# Side-chain substitutions in a nanobody against ribosomal protein mL53

The target is large ribosomal subunit protein mL53 from Wallemia.

Target sequence: MSIFSYVTNLKLLFNPFHSSSKLCRNVLSLVPPSASTQVNVNITKRDVNSQMVLEYKNGQKLDLEVTDNLDYHSLMRQISKTPNELKLKESI

Starting nanobody, numbered sequentially along its chain: QLQLVESGGGLVQAGGSMRLSCAASGTILYVWMGWHRQAPGKQRELVAKIFLDATRYDDSVKGRFTISRDNTKNTVYLQMNSLKVEDTAVYYCAALVPGPDERLYWGQGTQVTVSS

Co-folded model of the target and the binder:
């Protein structure tokens, strides 16, 4: 079950040559082709950290700065919190 | 499991041009794609890479080579102009597929030979 079934929008801003882009590229790869999620990717040439915005079906919004100190599991925990709560409510 | 198939290599005179193609078995939309080359007795080296519309080139090929892509055909190209004997190598298409353990996939390579 993909968390992206609970995500209405995924917006990314990153420099592909900046090290922080790795996590952004990983998250992009997880969006299933079947998901209705609106995906917007903006490329910058500036040497800056990446930005990631998720909007969820319940109207909640998560706006993250993606830095080199953020690891994959910590990121996935943060972006999965709302989907996991919504999924639990559906099964009860 | 992305499969990559290169084509377009061959023999060319110095100063000439050649275009290499790399057909992928799946989408390349959010995948780092690149061209590497390996000359006899040398290590494989990056020539060019592309992600969306962002490109970067090895200094030895800047101004002579152009990487491009066609997402509708899942194909990456390398236009090589002003070829030199030093460009002689096997050229490999590469795809860096994202994930917690990023995976690098290679094509089988295509020979480019530049004669003086």
């Amino acid at each position: 079950m993909s968390i992206f079934s609970y995500v209405t929008n995924l917006k990314l801003l990153f420099n592909p040559f900046h090290s922080s882009s790795k996590l952004c590229r990983n998250v992009l790869s997880l969006v299933p082709p079947s998901a209705s999620t609106q995906v917007n990717v903006n490329i910058t040439k500036r040497d800056v950290n990446s930005q990631m915005v998720l909007e969820y079906k319940n109207g909640q919004k998560l706006d993250l700065e993606v830095t080199d100190n953020l690891d994959y599991h910590s990121l996935m925990r943060q972006i999965s919190k709302t989907p996991n709560e919504l999924k639990l409510k559906e099964s009860i | 499991q992305l499969q990559l198939v290169e084509s377009g290599g061959g023999l060319v005179q110095a100063g000439g041009s050649m275009r290499l193609s790399c057909a992928a078995s799946g989408t390349i939309l959010y995948v780092w794609m690149g061209w590497h080359r390996q000359a006899p007795g040398k290590q494989r080296e990056l020539v060019a890479k592309i992600f969306l519309d962002a490109t970067r080139y090895d200094d030895s090929v800047k101004g002579r080579f152009t990487i491009s892509r066609d997402n509708t055909k899942n194909t990456v190209y390398l236009q090589m102009n002003s070829l030199k004997v030093e460009d002689t190598a096997v050229y490999y298409c590469a795809a860096l597929v994202p994930g917690p353990d990023e995976r690098l996939y290679w094509g089988q390579g295509t020979q480019v030979t530049v004669s003086s």

All structures and effects described here come from computational prediction, and real binding may differ.

## Arg56 to Glu

The first candidate reverses the charge of nanobody Arg56, a CDR2 residue resting against the target's Phe17. Predicted affinity is essentially unchanged, so the starting design remains the baseline. Glutamate also reaches Phe17, suggesting that this contact depends little on charge, although nanobody Trp32 loses touch with target Pro16 and Arg25.

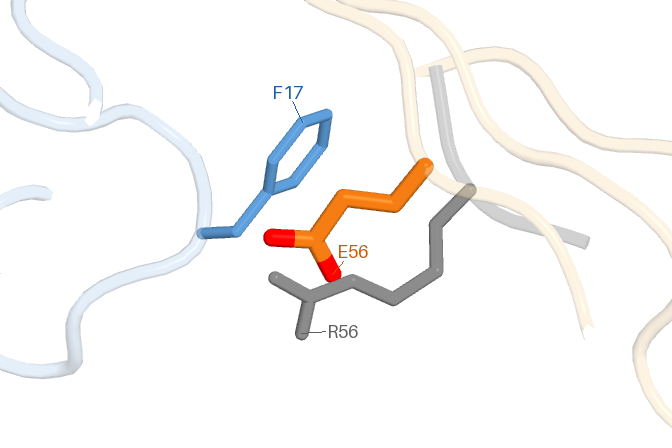
Arg56 to Glu, with the old side chain in gray, the new in orange and target Phe17 in blue. Each close-up shows one of several predicted models, with close polar atoms joined by dashes; some don't hold up in repeat predictions, and the text doesn't count them.

## Pro98 to Val

Valine replaces Pro98 in CDR3, which lies against Arg25, Asn26 and Ser29 on a target helix. The substitution is predicted to weaken binding greatly. The nanobody can no longer be placed reliably, perhaps because proline's ring holds the loop in a shape that fits the helix.

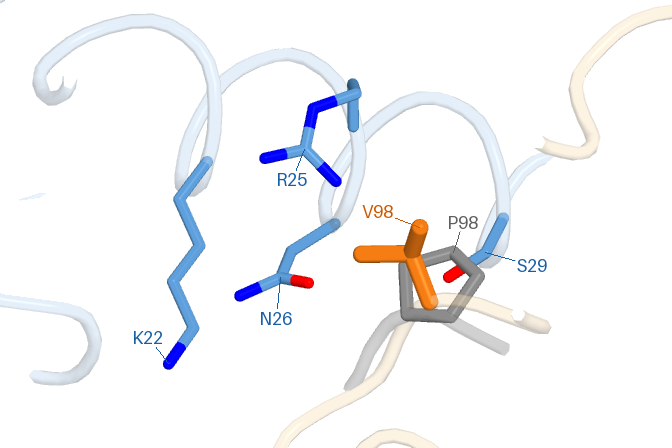
Pro98 to Val, beside target Lys22, Arg25, Asn26 and Ser29.

## Leu104 to Glu

Leu104, in CDR3, has no consistent contact with the target. With glutamate here, predicted affinity rises, and this candidate becomes the baseline. Glu104 makes no lasting contact either, and nanobody Ala54 loses contact with target Pro16, so the contacts leave the gain unexplained.

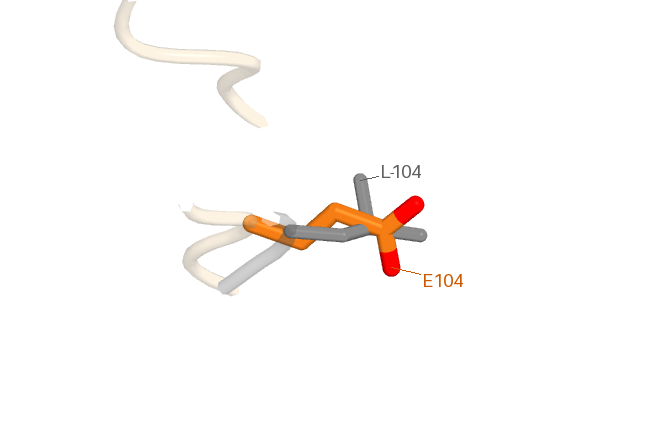
Leu104 to Glu, with no target residue near enough to show.

## Arg103 to Lys

Neighboring Arg103, also without a regular partner on the target, becomes lysine. The exchange is predicted to be harmless but offers no advantage and is not kept. Lysine preserves the charge and likewise forms no stable contact. Elsewhere, Ala54 regains target Pro16 while the nanobody's Pro100 loses target Tyr72.

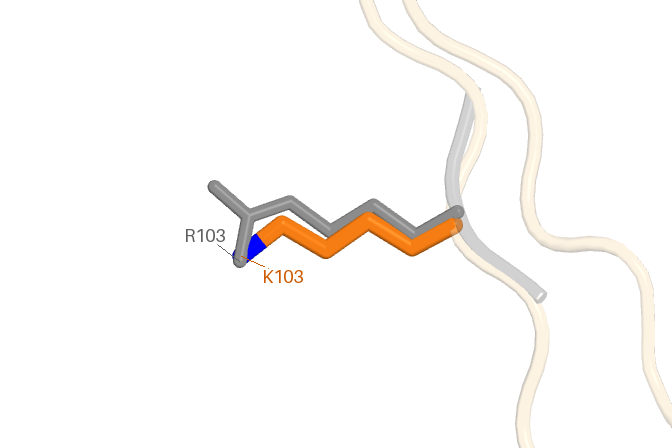
Arg103 to Lys, with no target residue within drawing range.

## Phe51 to Val

Phe51 in CDR2 sets its ring against target Phe14, Pro16 and Arg25. Shrinking it to valine brings a large predicted loss. No dependable bound arrangement emerges, and valine is probably too short to cover this largely nonpolar patch.

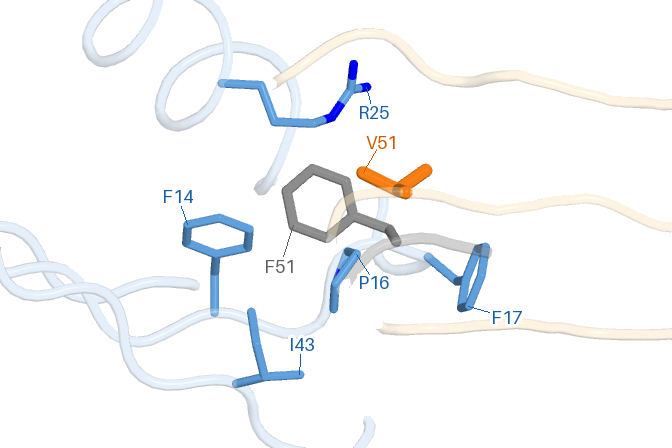
Phe51 to Val, among target Phe14, Pro16, Phe17, Arg25 and Ile43.

## Pro98 to Tyr

Tyrosine takes the place of Pro98, which in the current baseline touches target Arg25 and Ser29. Predicted affinity falls sharply. The nanobody's position becomes uncertain, as with valine, suggesting that a larger side chain cannot make up for proline's backbone constraint.

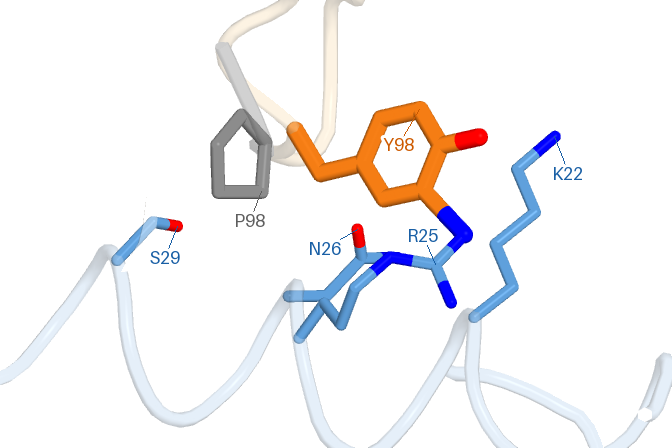
Pro98 to Tyr, near target Lys22, Arg25, Asn26 and Ser29.

## Trp32 to Ile

Trp32 in CDR1 spans target Pro16, Phe17 and Arg25. Substituting isoleucine is predicted to strengthen binding, and Ile32 joins Glu104 in the baseline.

Isoleucine touches only Arg25, while nanobody Phe51 now reaches target Phe17. The nanobody also gives up Tyr30's contact with target Val41, Pro98's with target Arg25, and Glu102's salt bridge to target Lys22. A smaller residue may let Phe51 settle better, with quality of fit outweighing the lost contacts.

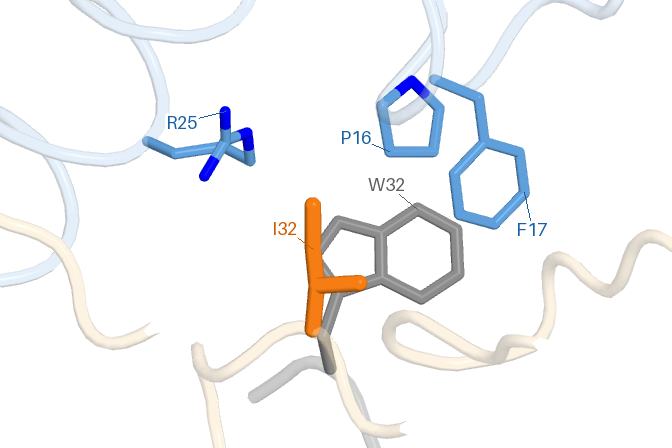
Trp32 to Ile, facing target Pro16, Phe17 and Arg25.

## Lys49 to Phe

Lys49 in CDR2 lies alongside target Phe17. Phenylalanine here is predicted to impair binding severely. The new ring still meets Phe17, but nanobody Phe51 no longer does, so the added bulk may displace a more useful partner.

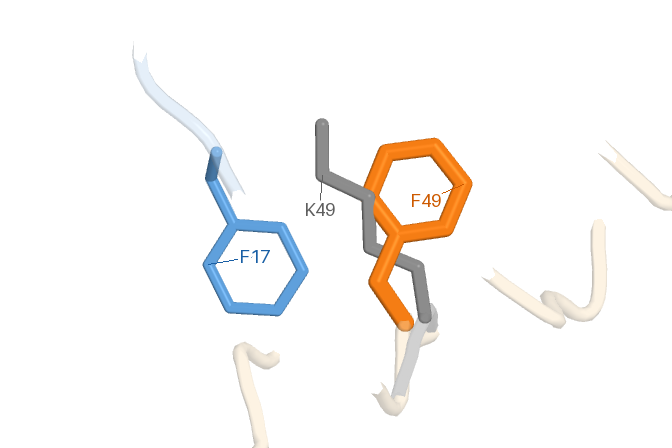
Lys49 to Phe, next to target Phe17.

## Glu102 to Trp

Glu102 in CDR3 touches target Lys22 and forms a salt bridge with target Arg25. Changing it to tryptophan is predicted to be very harmful. The indole leans on both basic residues, but the salt bridge disappears and Pro98 parts from target Ser29. Packing apparently cannot replace charge pairing here.

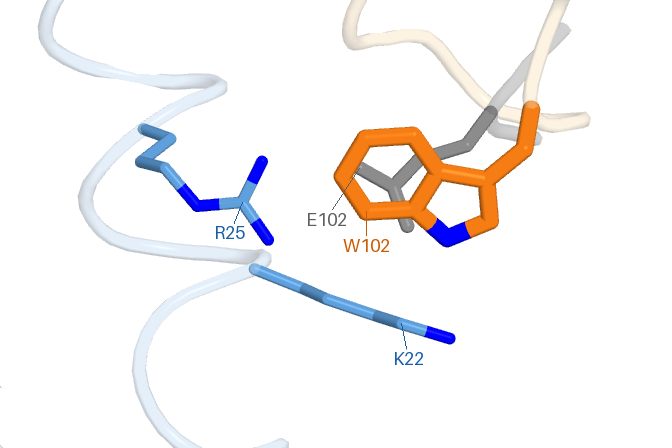
Glu102 to Trp, with target Lys22 and Arg25.

## Phe51 to Trp

This candidate enlarges Phe51, now surrounded by target Phe14, Pro16, Phe17, Arg25 and Ile43, to tryptophan. Predicted affinity holds level, and phenylalanine stays. Tryptophan keeps those partners and extends to target Leu28 and Val41. Taken with the valine result, this suggests that the patch needs a large ring but that phenylalanine is enough.

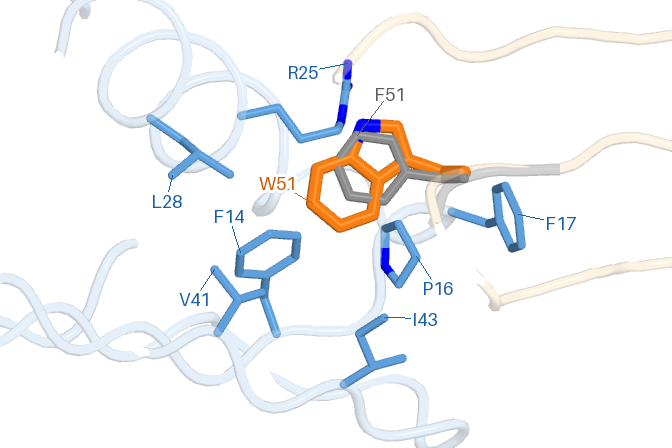
Phe51 to Trp, amid target Phe14, Pro16, Phe17, Arg25, Leu28, Val41 and Ile43.

## Ile50 to Phe

Ile50 in CDR2 only grazes target Phe17. Phenylalanine yields neither a clear predicted gain nor a loss, and the baseline stands. Its contact is just as marginal, which probably leaves the extra surface unused.

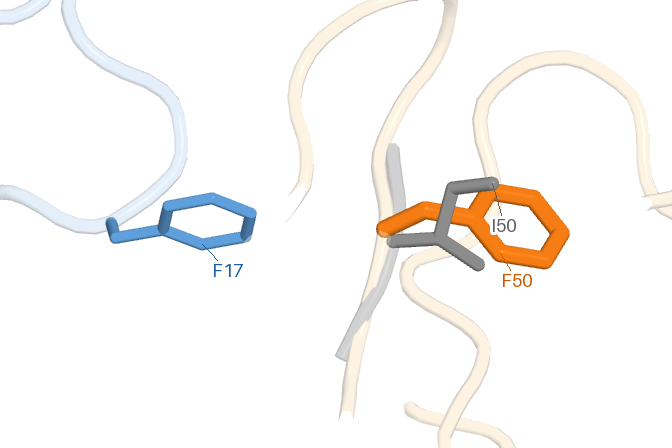
Ile50 to Phe, shown with target Phe17.

## Pro100 to Tyr

Pro100 in CDR3 rests on Tyr72, in a helix of the target. Tyrosine is predicted to leave binding much as it is and is not adopted. It retains Tyr72 and adds both packing and a hydrogen bond with target His73. These may merely offset the cost of shedding water or loosening the loop.

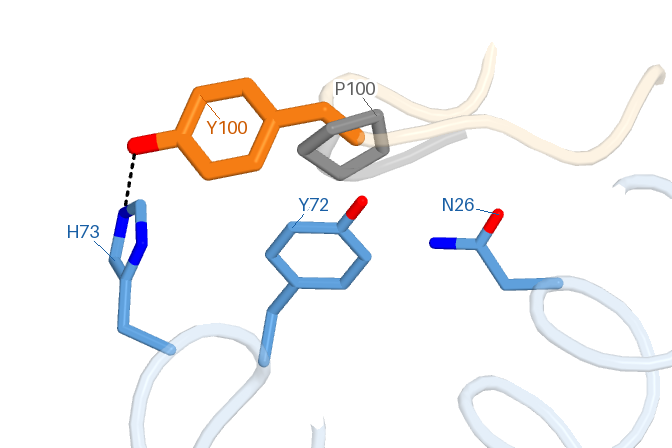
Pro100 to Tyr, near target Asn26, Tyr72 and His73.

## Glu102 to Tyr

Tyrosine replaces Glu102, the nanobody's partner for target Lys22 and Arg25. The result is a predicted loss. Tyrosine keeps the Lys22 contact and hydrogen bonds to Arg25, which nanobody Pro98 also touches again. A neutral hydrogen bond seems to replace the salt bridge only partly, consistent with a milder penalty than for tryptophan.

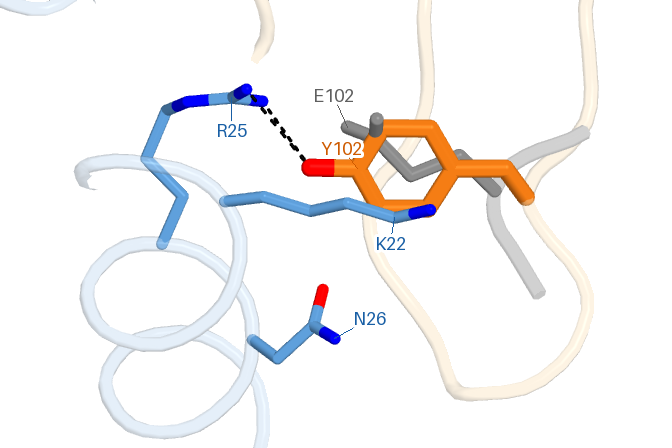
Glu102 to Tyr, alongside target Lys22, Arg25 and Asn26.

## Ile32 to Asn

Ile32, which sits against target Arg25, becomes the similarly sized but polar asparagine. Predicted affinity falls. Asparagine still touches Arg25 and adds a hydrogen bond to the backbone of target Pro16, but this may not repay the cost of removing an amide from water.

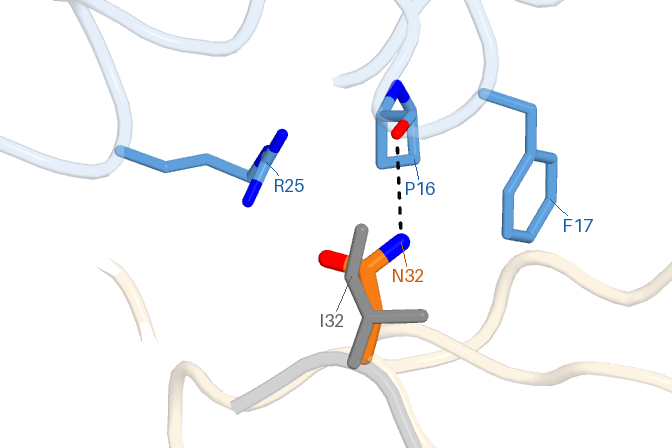
Ile32 to Asn, beside target Pro16, Phe17 and Arg25.

## Asp101 to Pro

Asp101 in CDR3 makes no persistent contact with the target. Proline here is predicted to be neutral, so aspartate is retained. The new residue finds no partner either, and the loop seems to tolerate both the ring and the missing charge.

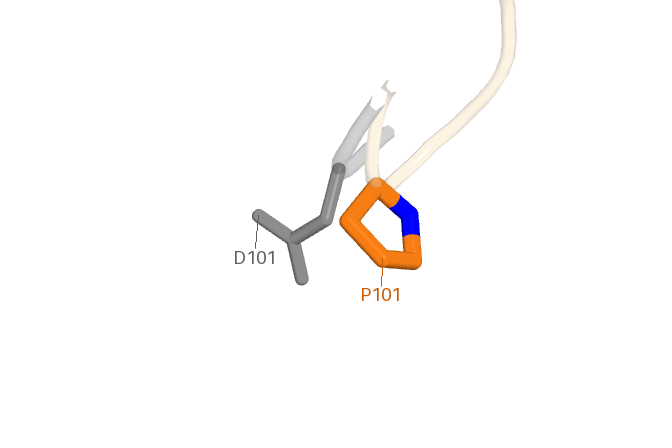
Asp101 to Pro, with no target residue close enough to appear.

## Gly99 to Ser

Gly99 in CDR3 hydrogen bonds through its backbone to target Asn26. With serine, predicted affinity hardly moves, and the baseline keeps glycine. The bond survives, presumably because it needs no particular side chain. Pro100 gains a backbone hydrogen bond to target Lys22 without evident benefit.

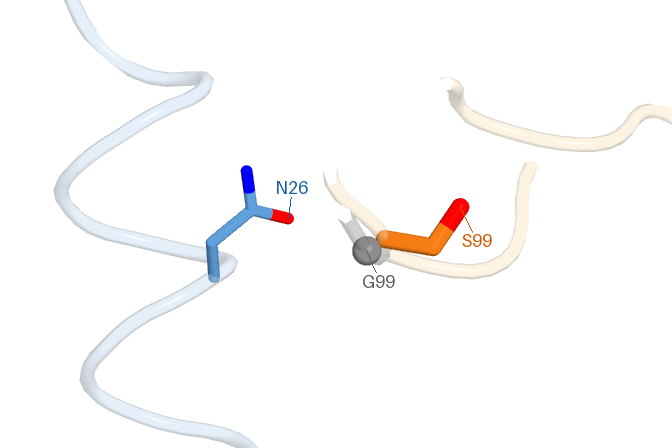
Gly99 to Ser, next to target Asn26.

## Pro98 to Trp

Pro98, now in contact with target Asn26 and Ser29, becomes tryptophan. This is predicted to weaken binding substantially. The indole meets target Lys22, Arg25 and Asn26 but misses Ser29. Since valine and tyrosine also fare badly, the likely cause is the loss of proline's compact, constrained shape.

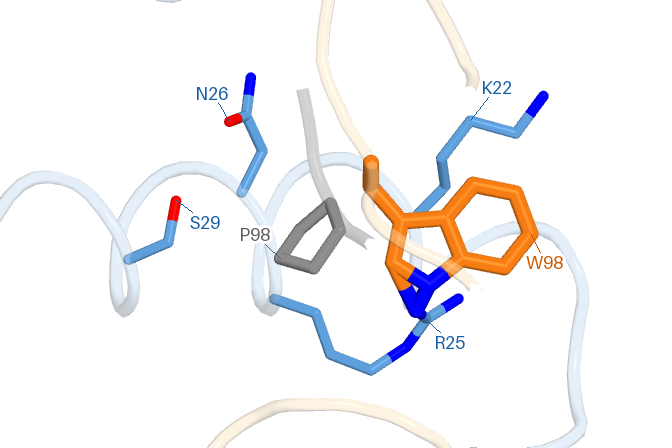
Pro98 to Trp, with target Lys22, Arg25, Asn26 and Ser29.

## The resulting design

The best design carries Trp32 to Ile and Leu104 to Glu. Its predicted affinity is far above that of the starting nanobody, and its interface is modelled with confidence.

Final sequence: QLQLVESGGGLVQAGGSMRLSCAASGTILYVIMGWHRQAPGKQRELVAKIFLDATRYDDSVKGRFTISRDNTKNTVYLQMNSLKVEDTAVYYCAALVPGPDEREYWGQGTQVTVSS

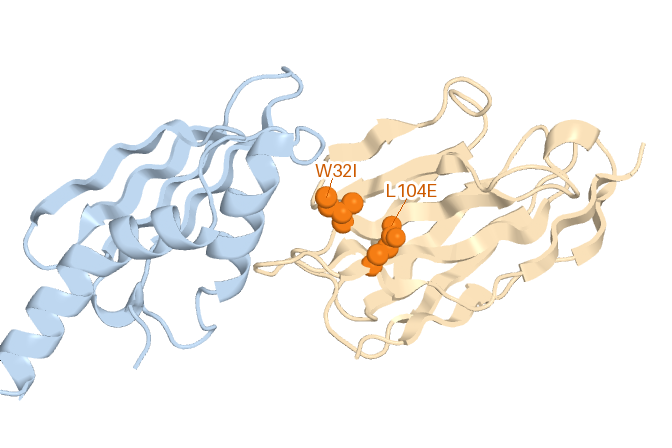
The final complex, with the target in pale blue, the nanobody in pale orange and the Ile32 and Glu104 side chains as orange spheres.

## What mL53 wants from a binder

At the target patch formed by Phe14, Pro16, Phe17 and Ile43, the predictions favor a large aromatic residue at nanobody position 51, either phenylalanine or tryptophan. Nearby, at position 32, they prefer compact, nonpolar isoleucine to tryptophan or asparagine. Nanobody Lys49, Ala54 and Arg56 surround target Phe17, while Tyr30 covers target Leu28.

Along the target helix from Lys22 to Ser29, they favor a CDR3 with proline at 98 and glutamate at 102, the latter paired with target Arg25. The backbone at 99 bonds to target Asn26 with either glycine or serine. Glutamate is preferred to leucine at 104, for reasons the contacts do not reveal.

The predictions argue against replacing Pro98, shrinking Phe51, putting phenylalanine at 49 or trading Glu102 for an aromatic residue. Extra contacts alone, as with Trp51 or Tyr100, bring no clear predicted gain.